Scientist: The target is an HTH merR-type domain-containing protein from Actinomycetes: MTEDALPRSARGVYGISVMSELSGIAPQTLRLYERRGLLTPSRTDGGVRRYSDDDLRRLERISELVAQGVNLAGIARILDLENRNSQLEFDNTQLQSDNAKLKAGRKRASGATAGKKGRRDHGGGREDPAG

The starting antibody Fv, numbered sequentially along each chain, is VH: EVQLQQSGAELVKPGASVKLSCTASGFDLTRAGIHWVKQRPEQGLEWIGRIIPSIDRTKYDPKFQGKATITADTSSNTAYLQLSSLTSEDTAVYYCARFSSKSYWGQGTTLTVSS VL: DIVLTQSQKFMSTSVGDRVSVTCKASQNAFFNLAWYQQKPGQSPKALIYSLDTRASGVPDRFTGSGSGTDFTLTISNVQSEDLAEYFCQQTLFSPITFGGGTKLEIK

All structures and outcomes here are computed, not measured.

Does lysine in place of VL Asn32, with serine in place of VL Thr91, leave binding intact?

Colleague: No, predicted binding weakens. The original pair hydrogen-bonds to the target's Thr29 and the backbone of its loop residues Gly24 and Ala26. Both replacements only graze the target, and the pose shifts.

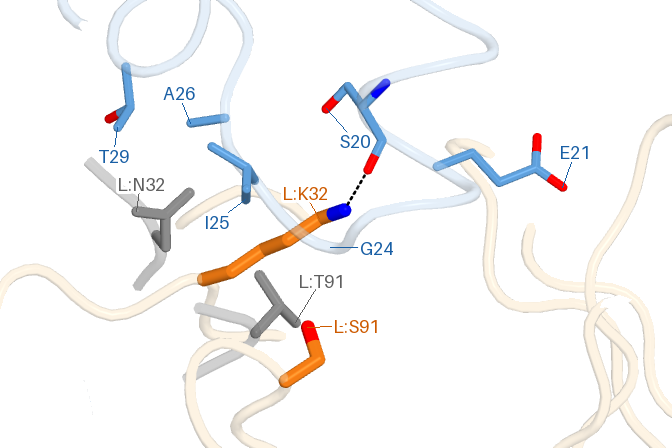
VL Asn32 to lysine and Thr91 to serine near target Gly24, Ala26 and Thr29, with old side chains gray, new ones orange and target residues blue. Here and below, any dashes link polar atoms that lie close in one sampled model; a bond that most other predictions lack is treated as absent in the text.

Scientist: What is the estimate for valine in place of both VH Ile52 and VL Asn32?

Colleague: Likely much weaker binding, and no reliable pose emerges. Valine cannot form asparagine's side-chain hydrogen bonds, and may fall short of target Leu22 and Leu56, where the isoleucine rests.

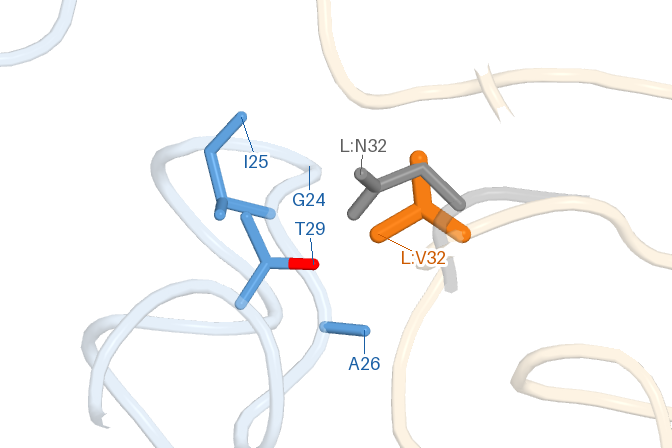
VL Asn32 to valine, overlaid on the earlier pose, near target Ala26 and Thr29.

Scientist: With histidine in place of VH Gly33 and alanine in place of VH Ser101, does the binder hold on differently?

Colleague: Yes, its predicted hold is far weaker, with no dependable pose. The glycine skims target Glu21 and Leu22, and the serine skims target Ser17. Histidine may crowd that helix.

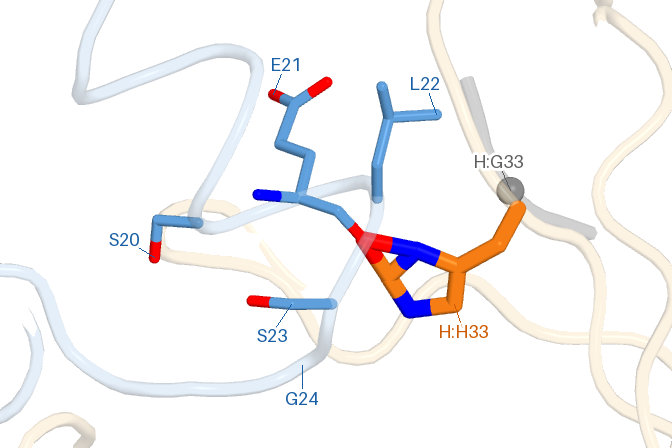
VH Gly33 to histidine near target Glu21 and Leu22.

Scientist: Does binding survive arginine in place of VH Ile55 and serine in place of VH Arg98?

Colleague: It is predicted to weaken. The new arginine adds a hydrogen bond to target Tyr14 and a salt bridge to target Asp53, but serine gives up the bridge to target Glu21, which seems to matter more.

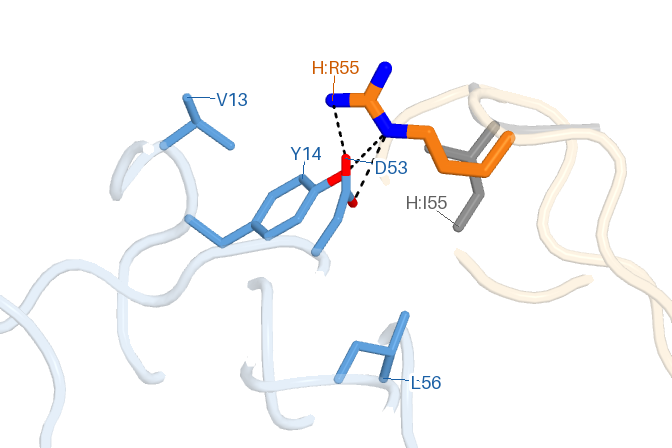
VH Ile55 to arginine near target Tyr14 and Asp53.

Scientist: Estimate the effect of leucine in place of VH Ile52 and arginine in place of VH Lys59.

Colleague: Binding likely stays level. Leucine keeps the packing against target Leu22 and Leu56. Arginine adds a salt bridge to target Glu60, perhaps redundant beside those from VH Arg50 and Arg57. The starting design remains the current lead.

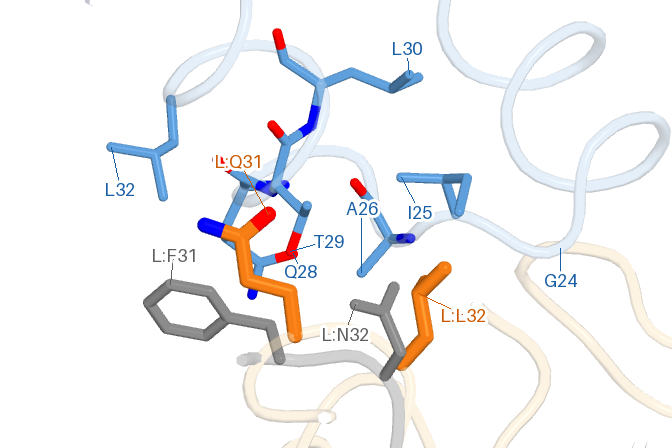
VL Asn32 to leucine and Phe31 to glutamine, overlaid on the earlier pose, near target Ala26, Gln28 and Thr29.



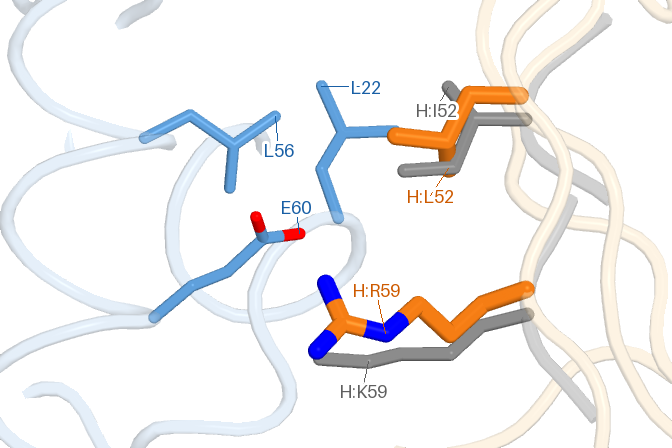
VH Ile52 to leucine and Lys59 to arginine near target Leu22, Leu56 and Glu60.

Scientist: The candidate just before that one has glutamine in place of VL Phe31 and leucine in place of VL Asn32. Does its hold differ from the current lead's?

Colleague: Yes, it is predicted to be far weaker, without a trustworthy pose. The swaps remove a ring lying against target Gln28 and the asparagine's hydrogen-bonding amide.

Scientist: Does arginine in place of VL Phe31, with serine in place of VL Thr91, leave binding intact?

Colleague: No, predicted binding drops sharply. Contacts with target Gln28 and Gly24 persist, though VL Gln27 loses its hydrogen bond to target Ala67. That hardly explains so large a drop.

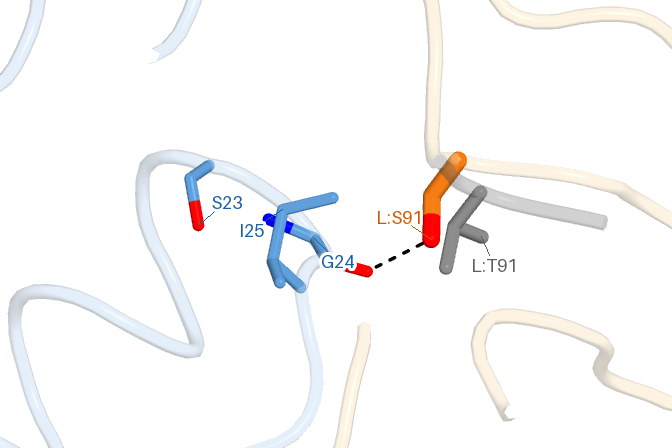
VL Thr91 to serine near target Gly24.

Scientist: What do you expect from valine in place of VH Ser54 and tyrosine in place of VL Phe31?

Colleague: Likely better binding. Valine settles against target Tyr14, which serine only brushes, and tyrosine keeps a ring on target Gln28. VH Gly33 and Lys102 gain backbone hydrogen bonds to target Glu21, while VL Gln27 releases target Ala67. This candidate becomes the current lead.

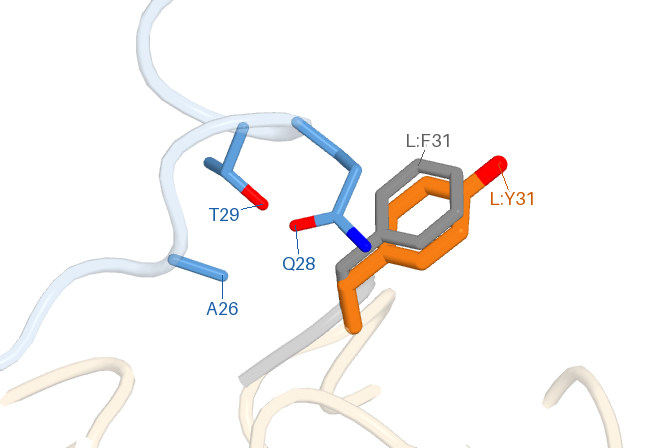
VL Phe31 to tyrosine near target Gln28 and Thr29.

Scientist: With methionine in place of VH Ser100 and aspartate in place of VL Ser50, does the hold change?

Colleague: Yes, it is predicted to tighten. Methionine keeps contact with target Glu21 and also reaches Gly24, while aspartate rests against target Ala26. Fuller coverage of that loop may explain the gain, and both swaps carry forward.

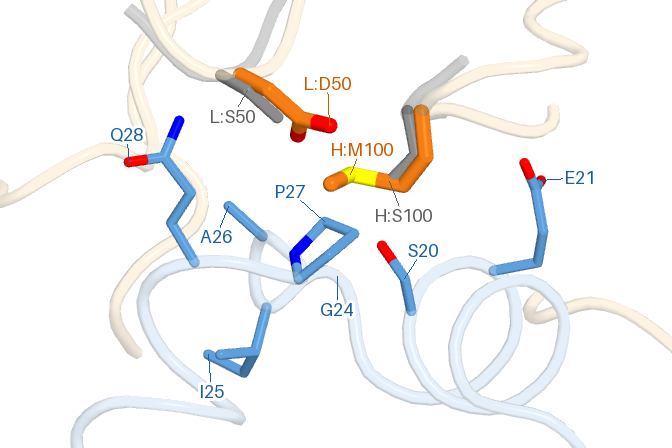
VH Ser100 to methionine and VL Ser50 to aspartate near target Glu21, Gly24 and Ala26.

Scientist: Is binding preserved with glutamine in place of VH Ala32 and tyrosine in place of VL Leu92?

Colleague: No, computed binding is far weaker. Glutamine scarcely engages. Tyrosine hydrogen-bonds to target Tyr33, but the backbone bond to target Ser63 disappears, as do VH contacts with target Tyr14, Glu21 and Glu64. The added bulk may unsettle the fit.

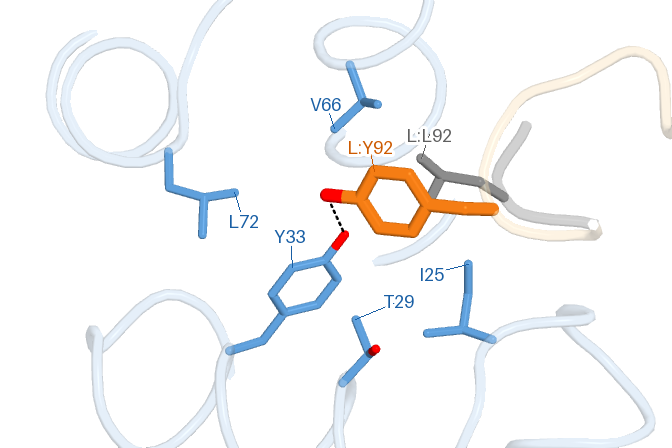
VL Leu92 to tyrosine near target Thr29, Tyr33 and Val66.

Scientist: Estimate the effect of glutamine in place of VH Arg57 and tyrosine in place of VH Ser101.

Colleague: Binding is likely maintained. A salt bridge to target Glu60 and hydrogen bonds to target Glu21 go, perhaps offset by VH Met100 reaching target Ser20 and Ala26. The current lead stays.

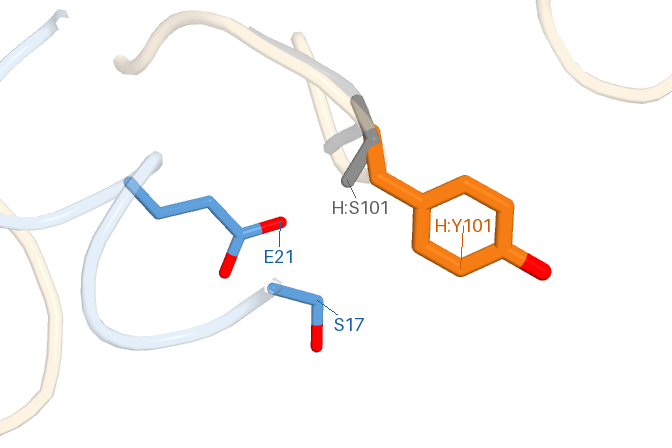
VH Ser101 to tyrosine near target Ser17 and Glu21.

Scientist: Does glutamate in place of VH Ile55, with asparagine in place of VL Asp50, alter the hold?

Colleague: Not really, by prediction. Glutamate pairs with target Arg57 but sits near the negative target Asp53, so the effects may cancel. Asparagine still meets target Ala26. Neither swap is kept.

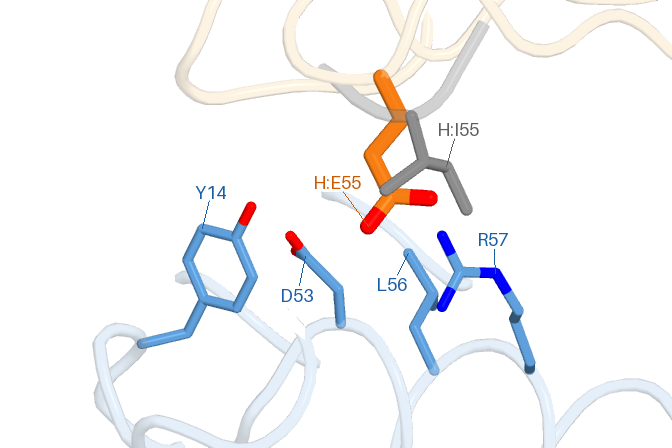
VH Ile55 to glutamate near target Asp53 and Arg57.

Scientist: Does alanine in place of VH Gly33, with isoleucine in place of VH Ser101, leave binding intact?

Colleague: Yes, and predicted binding improves. Both positions lose hydrogen bonds to target Glu21, but alanine nestles against target Leu22, and VL Gln27 and Tyr31 gain bonds to target Val66 and Thr29, respectively. A methyl group may fit where histidine would not. This candidate becomes the current lead.

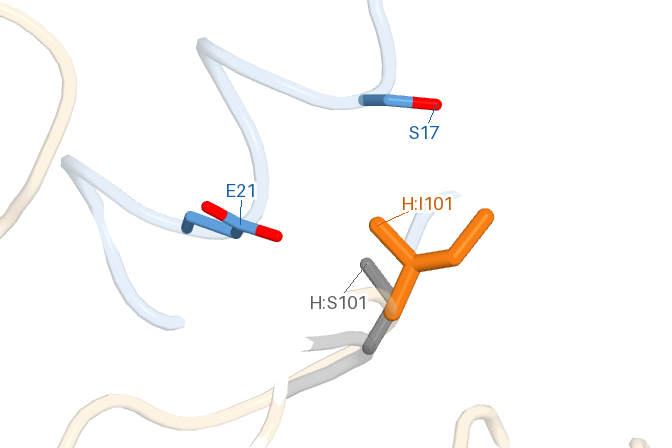
VH Ser101 to isoleucine near target Ser17 and Glu21.

Scientist: What is the estimate for histidine in place of VL Tyr31 and tyrosine in place of VL Asn32?

Colleague: Likely much weaker binding. Histidine loses the close packing against target Gln28 and Thr29. The new tyrosine still bonds to target Thr29, but not to the Ala26 backbone.

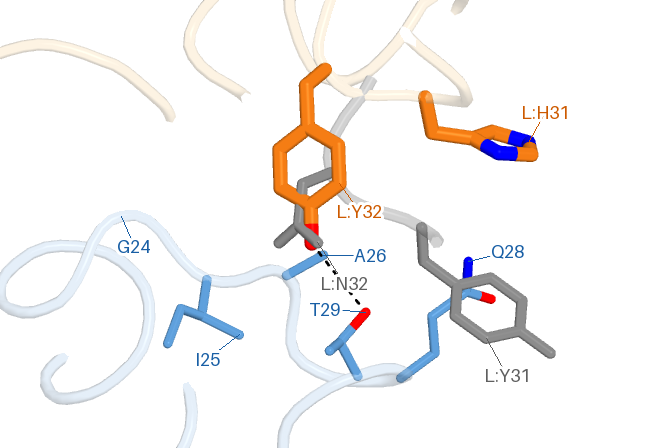
VL Tyr31 to histidine and Asn32 to tyrosine near target Ala26, Gln28 and Thr29.

Scientist: With histidine in place of VL Asn32 and methionine in place of VL Thr91, does the binder hold on differently?

Colleague: Yes, its modelled hold is far weaker. Histidine keeps the hydrogen bond to target Ala26 but not to Thr29. Methionine, lacking a hydroxyl, loses the bond to target Gly24.

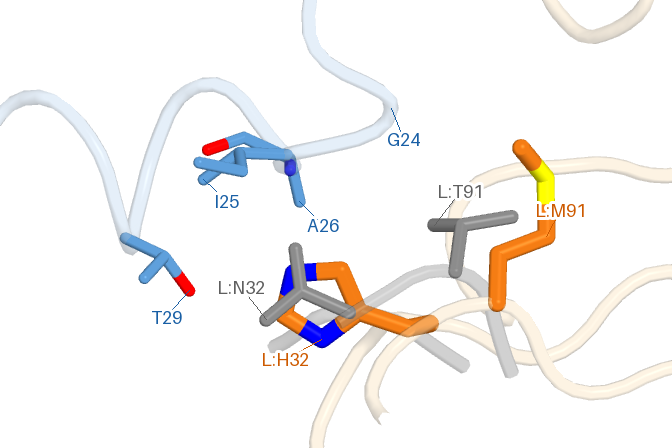
VL Asn32 to histidine and Thr91 to methionine near target Gly24, Ala26 and Thr29.

Scientist: Which candidate is best overall?

Colleague: The one carrying VH Ala33, Val54, Met100 and Ile101 with VL Tyr31 and Asp50, predicted to bind far better than the start: VH: EVQLQQSGAELVKPGASVKLSCTASGFDLTRAAIHWVKQRPEQGLEWIGRIIPVIDRTKYDPKFQGKATITADTSSNTAYLQLSSLTSEDTAVYYCARFMIKSYWGQGTTLTVSS VL: DIVLTQSQKFMSTSVGDRVSVTCKASQNAFYNLAWYQQKPGQSPKALIYDLDTRASGVPDRFTGSGSGTDFTLTISNVQSEDLAEYFCQQTLFSPITFGGGTKLEIK

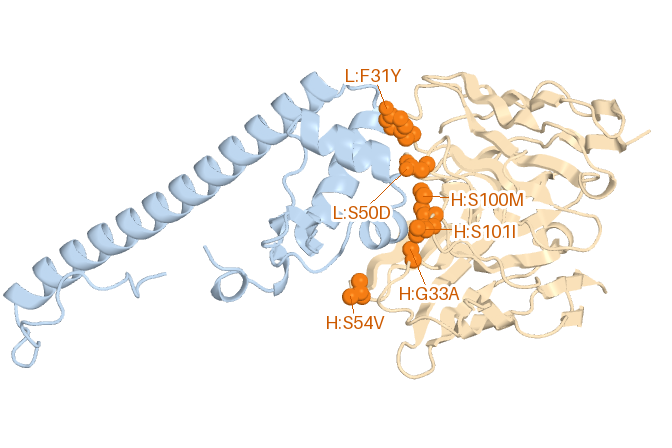
The final complex, with the target pale blue, the binder pale orange and changed side chains as orange spheres.

Scientist: What does this target want from a binder?

Colleague: The predictions favor compact hydrogen-bonding side chains, VL Asn32 and Thr91, facing target Gly24, Ala26 and Thr29. Around them they favor tyrosine or phenylalanine at VL 31 and methionine at VH 100. Hydrophobic VH Ala33, Ile52 and Ile55 cover target Leu22 and Leu56, while VL Phe30, Leu92 and Phe93 cover target Leu32, Val66 and Leu72. VH Arg98 and Arg50 answer the charges on target Glu21 and Glu60.

They disfavor replacing VL Asn32, VL Thr91 or VH Arg98, and putting bulky rings at VH 33 or VL 92. Since the swaps come in pairs, each single-position preference is an inference.